# Reshaping an antibody interface against ribosomal protein bL12

The target, large ribosomal subunit protein bL12 from Prochlorococcus marinus: MSKKTDEILDSLKSLSLLEASELVKQIEEAFGVSAAASAGVVMAAPGAGGGASAAGEAAEEKTEFDVILESFDAAAKIKVLKEVRNATGLGLGEAKAMVEAAPKTIKEGASKEDAEALKKAIEAVGGKVTLK

The starting antibody Fv: VH: DVQLQESGPSLVKPSQTLSLTCSVTGDSISSDLWSWIRKFPGNRLEYMGYVDPEGDTFYNPSLKSRISITRDTSKNQYYLDLNSVTTEDTATYYCANSGLEYWGQGTLVTVSA VL: DIVLTQSPATLSVTPGNSVSLSCRASQSVRNFLHWYQQKSHESPRLLIKYASERESGIPSRFRGRGRGTRFRLSINSVETEDFGMYFCQQSRSELQTFGGGTKLEIK

Co-folded model of the target and the binder:
């Protein structure tokens, strides 16, 4: 890795979840790309020698999902918060910040089973979830 | 606009139960978790615990055997009961929402014979 | 329990000067550190949430910074209404905890 890349990585490690989320939005705006889509493309092509069908490979064999809390009914906020705490193990303050920052990635790299279970749990109480 | 107001006795005798009410206006108590905090003489603040809209609670371990926090959504109120009080429980008691963004005015409760 | 240690215990300052208050956590609270002001006979007032976000209606002379275990609240050009107690509070753990406070007083 270059020194520049190493320095950026170290700075990123010091960011809060709120700060990281804001930075991602600013990067997306500045470069006209989606960080979530870019991350998905990178995961879809790791070590595939051909790269001939990276999109196809990702579509067929996706094994890890990011769970995005998109929105929630105002009346459901506390129930959604409880489901996010149960799934993430976060303390009340962290989970509250995460839920209030929706749309927000609440779990990264979850198995299909875990991601679908979390989506189902949150949607049962009035949240809206997207798996990517 | 959310407002909170504590009410209850200002004087409680040792060994009795301190009972306070928090009345919430401007929002439903079903929309948040609700906390009790107290401030001792000497400016020390202590988080006591919270209750959620389903009645689930968290209590400060130092108080766990003596504290009960409950709610009544039909009255838009929640409550603190602190059993077996001593003079060391003399404090100003505050109700607040989960983020401690909105606080009541506080009520001084003196525990004295 | 996450212990928050505030220093100094008392700050004497002439209005117009700037001050910085310190809060240290016994373990990382990331950015889940908040600052409150409490004047005599008043309830605590949230000033700064999540280490650096000013609450609505809080003057820009209040600035928070820090992450992890070390946090500071700066007040630039202290005004007479700023005198009182300042507390830090963490919300990372289920048991929320407060610092012992810093008293900001005239002179």
């Amino acid at each position: 890795m270059s020194k520049k890349t190493d320095e950026i990585l170290d700075s990123l490690k010091s960011l809060s979840l709120l700060e990281a989320s804001e930075l991602v939005k600013q990067i997306e705006e500045a470069f006209g790309v989606s960080a979530a889509a870019s991350a998905g493309v990178v995961m879809a092509a790791p070590g595939a020698g051909g790269g001939a069908s990276a999109a196809g490979e990702a579509a067929e064999e996706k094994t890890e999902f990011d769970v995005i809390l998109e929105s929630f009914d105002a009346a459901a906020k506390i129930k959604v918060l409880k489901e996010v705490r149960n799934a993430t193990g976060l303390g009340l303050g962290e989970a509250k910040a995460m839920v209030e920052a929706a749309p927000k990635t609440i779990k990264e790299g979850a198995s299909k089973e875990d991601a679908e279970a979390l989506k189902k749990a949150i949607e049962a109480v009035g949240g809206k979830v997207t798996l990517k | 606009d959310v407002q909170l107001q504590e009410s209850g006795p200002s004087l409680v005798k040792p060994s009795q139960t301190l009972s306070l009410t928090c009345s919430v206006t401007g929002d439903s108590i079903s929309s948040d978790l609700w906390s009790w905090i107290r401030k001792f003489p000497g400016n020390r603040l202590e988080y006591m615990g919270y209750v959620d809209p389903e009645g689930d609670t968290f209590y400060n371990p130092s108080l766990k055997s003596r504290i009960s926090i409950t709610r009544d959504t039909s009255k838009n109120q929640y409550y603190l009961d602190l059993n077996s009080v001593t003079t060391e429980d003399t404090a100003t008691y505050y109700c607040a929402n989960s983020g401690l963004e909105y606080w009541g005015q506080g009520t001084l409760v003196t525990v004295s014979a | 329990d996450i212990v928050l240690t505030q220093s100094p215990a008392t700050l004497s300052v002439t209005p117009g000067n700037s001050v910085s208050l310190s809060c240290r956590a016994s373990q990382s609270v990331r950015n889940f550190l908040h600052w409150y002001q409490q004047k005599s006979h008043e309830s605590p007032r949230l000033l700064i949430k999540y280490a650096s976000e000013r609450e609505s209606g809080i003057p820009s002379r209040f600035r928070g910074r820090g992450r992890g275990t070390r946090f500071r609240l700066s007040i630039n050009s202290v005004e007479t209404e700023d005198f009182g107690m300042y507390f830090c509070q963490q919300s990372r753990s289920e048991l929320q905890t407060f610092g012992g406070g810093t008293k900001l007083e005239i002179k």

The site is mostly helical, with hydrophobic Ile78 and Leu92 among charged Lys82, Arg85, Glu94 and Lys96. Antibody residues are marked HC (heavy chain) or LC (light chain) and numbered sequentially along each chain; unmarked residues belong to the target. All structures and effects come from computation, not experiment.

## Mutant 1

HC Ser31Gln replaces a serine that grazes Ile78, and LC Glu94Leu removes a salt bridge to Arg85. Predicted binding is reduced relative to the start. No reliable pose emerges; leaving Arg85 without this acidic partner may contribute.

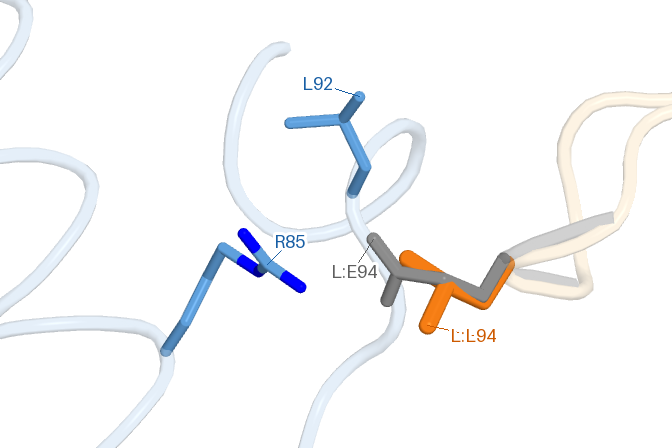
LC Glu94Leu laid onto the earlier pose near Arg85 and Leu92, with the old side chain gray, the new one orange and target residues blue. Only one of the repeated predictions is pictured each time, with dashes for its possible hydrogen bonds; the text counts only contacts that most of the models share.

## Mutant 2

HC Glu54Gln neutralizes a salt-bridge partner of Lys82. Predicted binding is essentially unchanged. The glutamine only brushes Ile78, Lys79 and Lys82, but HC Asp52 and HC Asp56 may supply enough charge for Lys82.

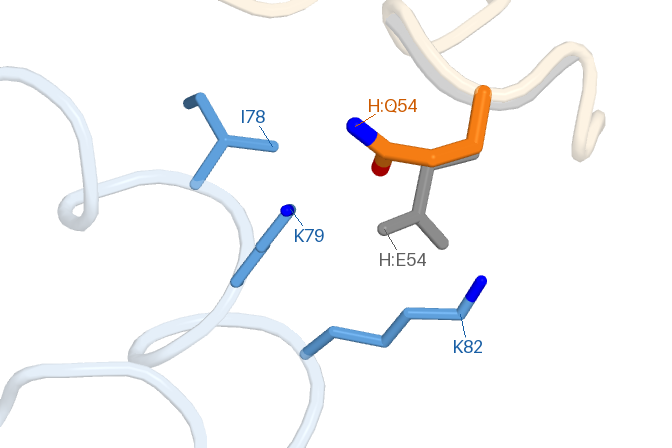
HC Glu54Gln near Ile78, Lys79 and Lys82, with the old binder laid onto the new pose.

## Mutant 3

HC Ser98Asp adds an acid where serine skims Lys96, while LC Glu94Asp shortens the partner of Arg85. The pair leaves predicted binding about the same. HC Asp98 packs against Leu92 and Lys96 and forms a salt bridge with the lysine. LC Asp94 keeps its bridge and hydrogen-bonds to the Leu92 backbone. The cost of shedding water from charged groups may offset these gains.

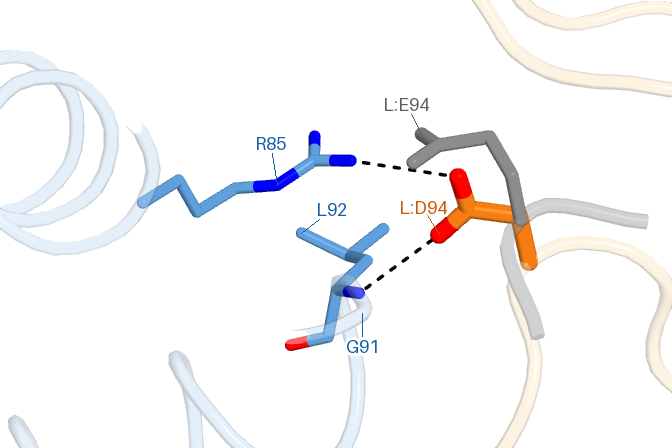
LC Glu94Asp with Arg85, Gly91 and Leu92.

## Mutant 4

HC Asp32Asn and HC Gly99Ser alter residues in marginal contact with Ile78 and Lys96, respectively. Predicted binding falls, and the pose is uncertain. Either original residue might support the shape of its loop.

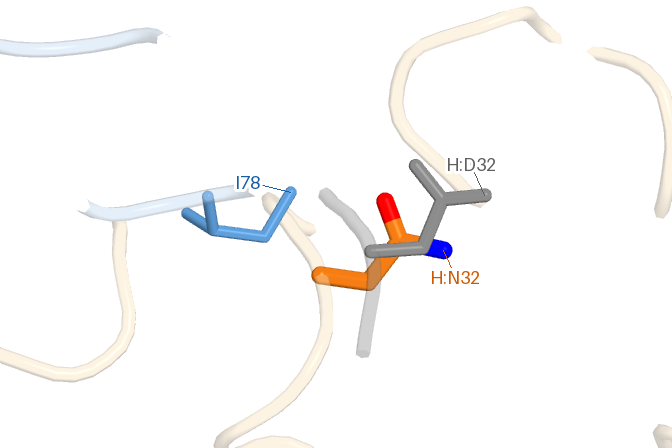
HC Asp32Asn beside Ile78.

## Mutant 5

LC Phe32Tyr adds a hydroxyl to a ring resting against Glu94. Predicted binding holds level. The pose shifts, but tyrosine still packs there, suggesting that the hydroxyl adds little.

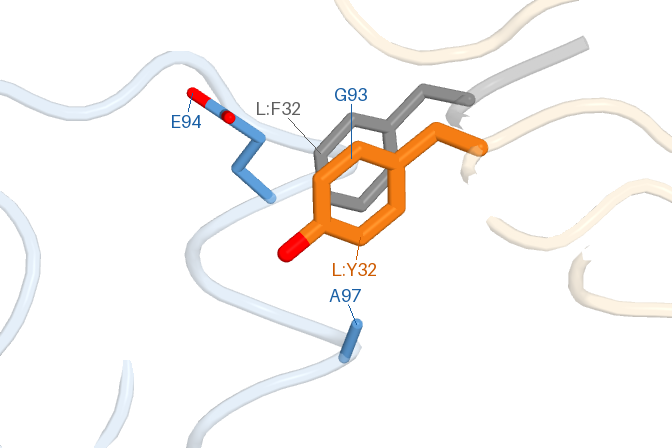
LC Phe32Tyr with Gly93, Glu94 and Ala97.

## Mutant 6

HC Asp52Phe and HC Glu54Asp change two acids, both salt-bridged to Lys82. Predicted binding is greatly improved, making this the best design so far. In a shifted pose, HC Phe52 packs against Ile78, Lys82 and Arg85, HC Asp54 retains the bridge, and HC Ser98 gains a hydrogen bond to Lys96. Lysine and arginine have hydrocarbon stems that a ring can cover while their charged tips stay free. That may explain the gain, although neither replacement is tested alone.

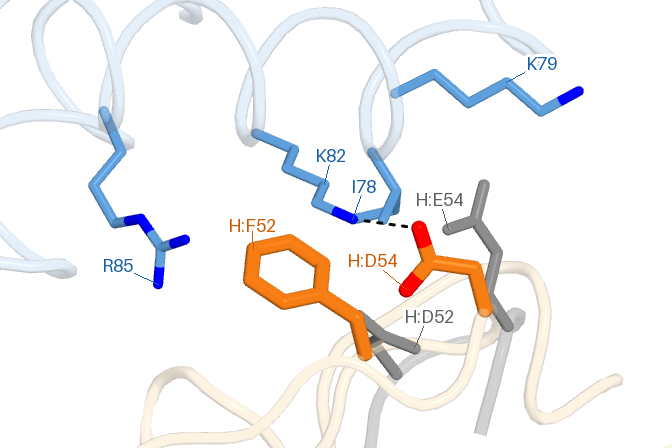
HC Asp52Phe and HC Glu54Asp with Ile78, Lys79, Lys82 and Arg85.

## Mutant 7

HC Ser31Phe enlarges the serine grazing Ile78, and HC Asp56Gly removes a side chain now bridging Lys82 and Arg85. Against mutant 6, predicted binding is reduced. The phenylalanine reaches Ala75, but the glycine has no lasting contact. HC Ser98 trades its Lys96 hydrogen bond for packing, and HC Leu33 loses Ile78. The new contacts probably cannot repay these losses.

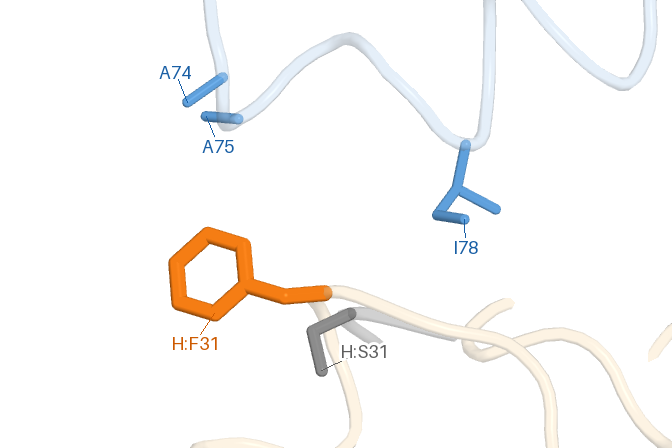
HC Ser31Phe with Ala74, Ala75 and Ile78.

## Mutant 8

HC Asp32Leu makes a residue at the fringe of Ile78 hydrophobic. Predicted binding drops sharply. Leucine touches Ile78 just as faintly, while HC Ser98 loses its hydrogen bond and LC Phe32 loses Gly93. The local contact does not explain the drop; as mutant 4 also suggests, the aspartate may help organize its loop.

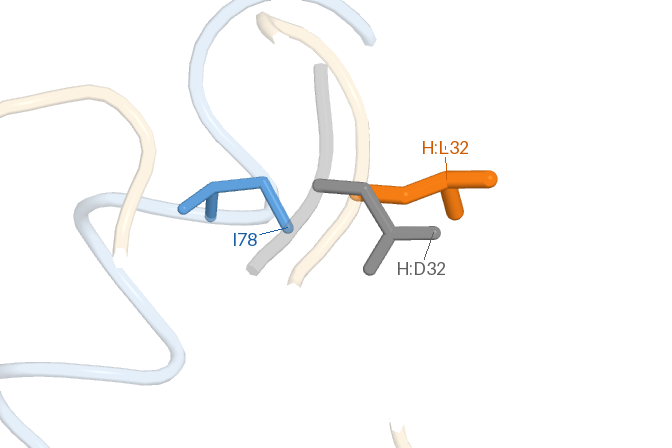
HC Asp32Leu beside Ile78.

## Mutant 9

HC Phe52Asp removes the ring lying on Ile78, Lys82 and Arg85, and HC Ser98Asp replaces the serine hydrogen-bonded to Lys96. The result is a large reduction in predicted binding, with no dependable pose. Since HC Asp98 is tolerated in mutant 3, the missing ring is the likelier cause.

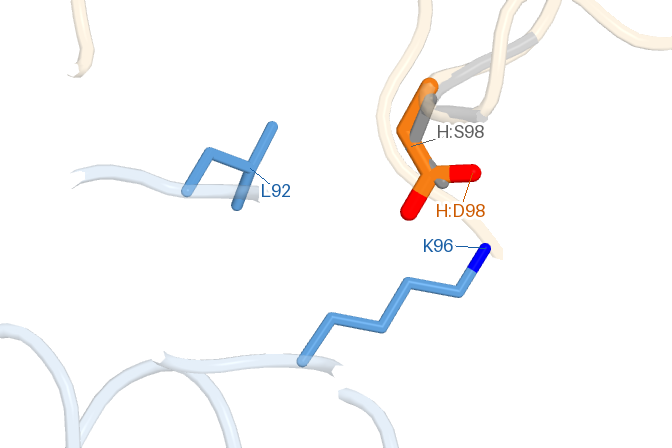
HC Ser98Asp laid onto the earlier pose near Leu92 and Lys96.

## Mutant 10

HC Pro53Ala replaces a proline packed against Ile78, and LC Ser93Asp changes a serine skimming Gly91 and Leu92. Predicted binding is reduced. The alanine makes no stable contact and the aspartate merely brushes Gly91. HC Leu33 also loses Ile78, and HC Ser98 its hydrogen bond. Proline may provide both cover for Ile78 and loop rigidity.

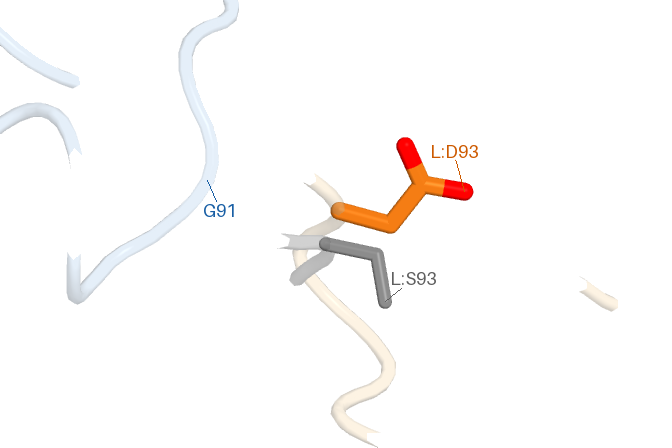
LC Ser93Asp beside Gly91.

## Mutant 11

HC Leu33Ile reshapes a side chain touching Ile78 and Leu92, while HC Ser98Leu gives up the hydrogen bond to Lys96. Predicted binding improves, and this becomes the best design so far. HC Ile33 keeps both contacts, HC Leu98 packs against Leu92, and HC Phe52 exchanges Arg85 for Leu92. Fuller burial of Leu92 plausibly outweighs the lost hydrogen bonds, including one between the backbones of LC Ser91 and Gly93. The two replacements' shares cannot be separated.

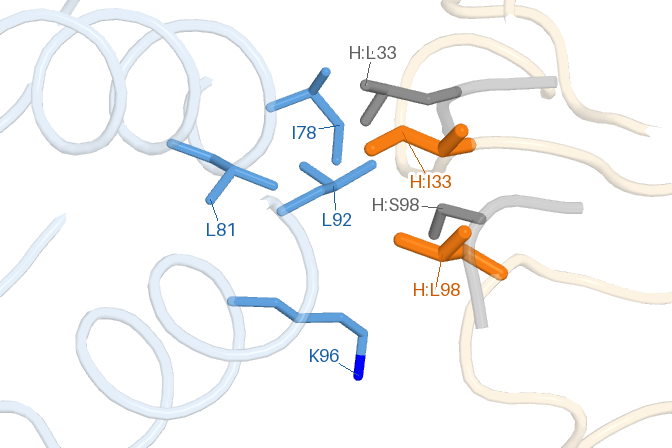
HC Leu33Ile and HC Ser98Leu with Ile78, Leu81, Leu92 and Lys96.

## Mutant 12

HC Phe52Asp and HC Leu98Asp put acids in place of two residues covering Leu92, the first also touching Ile78 and Lys82. Compared with mutant 11, predicted binding is greatly reduced. No trustworthy pose is found, consistent with charges being poor substitutes for hydrophobic packing here.

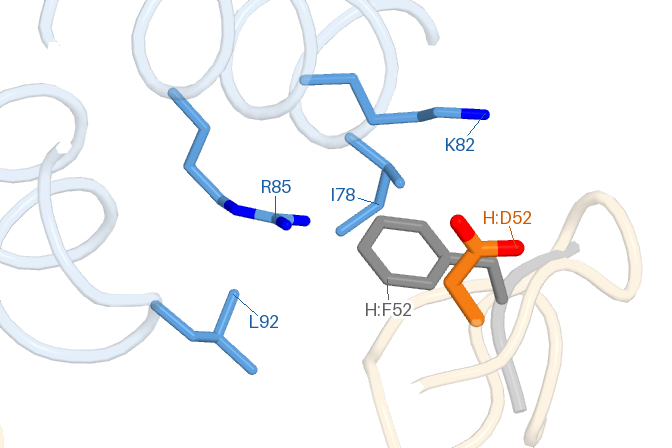
HC Phe52Asp with Ile78, Lys82, Arg85 and Leu92.

## Mutant 13

HC Leu98Tyr enlarges a contact with Leu92, and LC Phe32Arg replaces the ring on Glu94 and Ala97. Predicted binding is about unchanged, so mutant 11 stays. The tyrosine packs against Leu92, Gly93 and Lys96 and hydrogen-bonds to the Gly93 backbone. The arginine bridges to Glu94 but loses Ala97. With LC Arg30 and LC Arg92 already available to Glu94, another positive charge may be redundant.

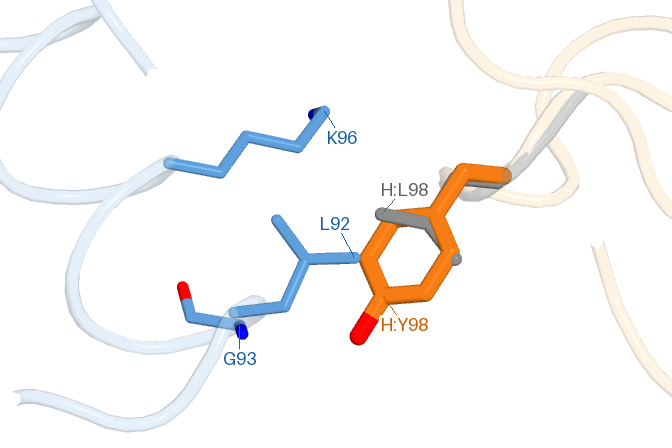
HC Leu98Tyr near Leu92, Gly93 and Lys96, with the old binder laid onto the new pose.

## Mutant 14

HC Asp56Trp removes a salt bridge to Lys82, and LC Phe32Asp puts an acid where the ring meets Glu94 and Ala97. Predicted binding suffers heavily, and the pose cannot be placed reliably. The lost bridge, tryptophan's bulk or repulsion from Glu94 could each be responsible.

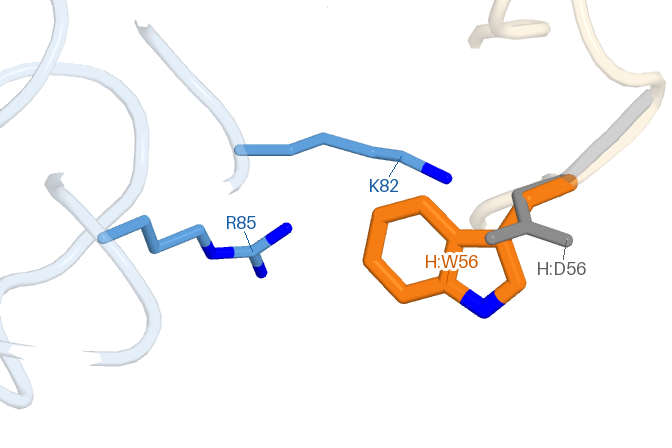
HC Asp56Trp laid onto the earlier pose near Lys82 and Arg85.

## Mutant 15

HC Phe52Trp enlarges the ring on Ile78, Lys82 and Leu92. Predicted binding is improved, and the mutant takes over as the best design so far. Tryptophan keeps those contacts and also reaches Leu81, so its broader ring likely covers the hydrophobic patch more fully.

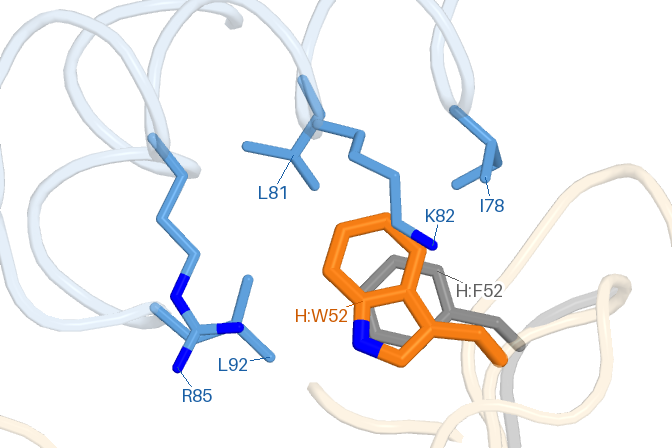
HC Phe52Trp with Ile78, Leu81, Lys82, Arg85 and Leu92.

## Mutant 16

HC Tyr50Met swaps a ring packed against Leu92 for a flexible chain. Predicted binding is reduced relative to mutant 15. Methionine still touches Leu92, while HC Trp52 gains Arg85 and HC Leu98 gains Lys96. These contacts do not explain the decline; tyrosine's rigidity may matter.

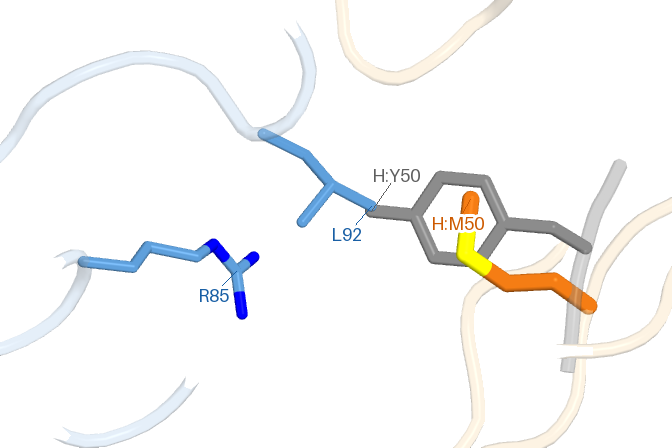
HC Tyr50Met with Arg85 and Leu92.

## The resulting design

The best design overall is mutant 15: VH: DVQLQESGPSLVKPSQTLSLTCSVTGDSISSDIWSWIRKFPGNRLEYMGYVWPDGDTFYNPSLKSRISITRDTSKNQYYLDLNSVTTEDTATYYCANLGLEYWGQGTLVTVSA VL: DIVLTQSPATLSVTPGNSVSLSCRASQSVRNFLHWYQQKSHESPRLLIKYASERESGIPSRFRGRGRGTRFRLSINSVETEDFGMYFCQQSRSELQTFGGGTKLEIK

It carries HC Leu33Ile, HC Asp52Trp, HC Glu54Asp and HC Ser98Leu, with the light chain unaltered. Predicted binding is greatly improved over the start, and the modelled interface is moderately confident.

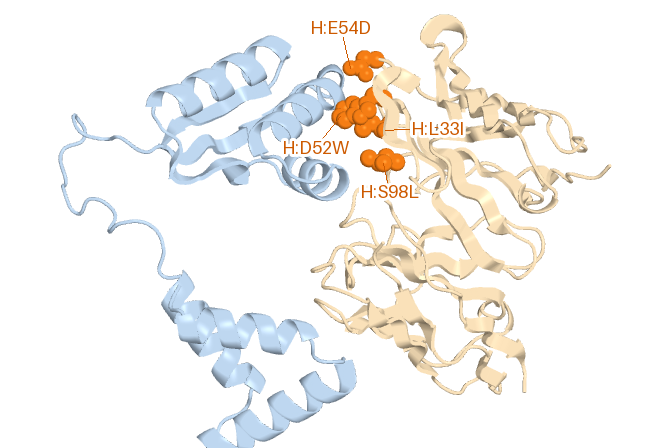
The final complex, with the target pale blue, the binder pale orange and side chains that differ from the start as orange spheres.

## What this target wants from a binder

The predictions favor a hydrophobic core bordered by complementary charges. A large aromatic at HC 52, with tryptophan the best tried, covers Ile78, Leu81, Lys82 and Leu92. HC Ile33, HC Tyr50 and HC Leu98 surround Leu92, and HC Pro53 rests on Ile78.

Around this core, HC Asp54 and HC Asp56 pair with Lys82, LC Glu94 with Arg85, and LC Arg30 and LC Arg92 with the target's Glu94. LC Phe32 lies across Gly93, Glu94 and Ala97, the last also touched by LC Tyr50.

The predictions argue against replacing HC Asp32 or HC Tyr50. More tentatively, because the evidence comes from paired replacements, they disfavor returning an acid to HC 52, placing one at LC 32, or losing HC Pro53, HC Asp56 or the acid at LC 94. Mutants that add salt bridges bring no clear predicted gain, whereas every improvement includes more hydrophobic packing.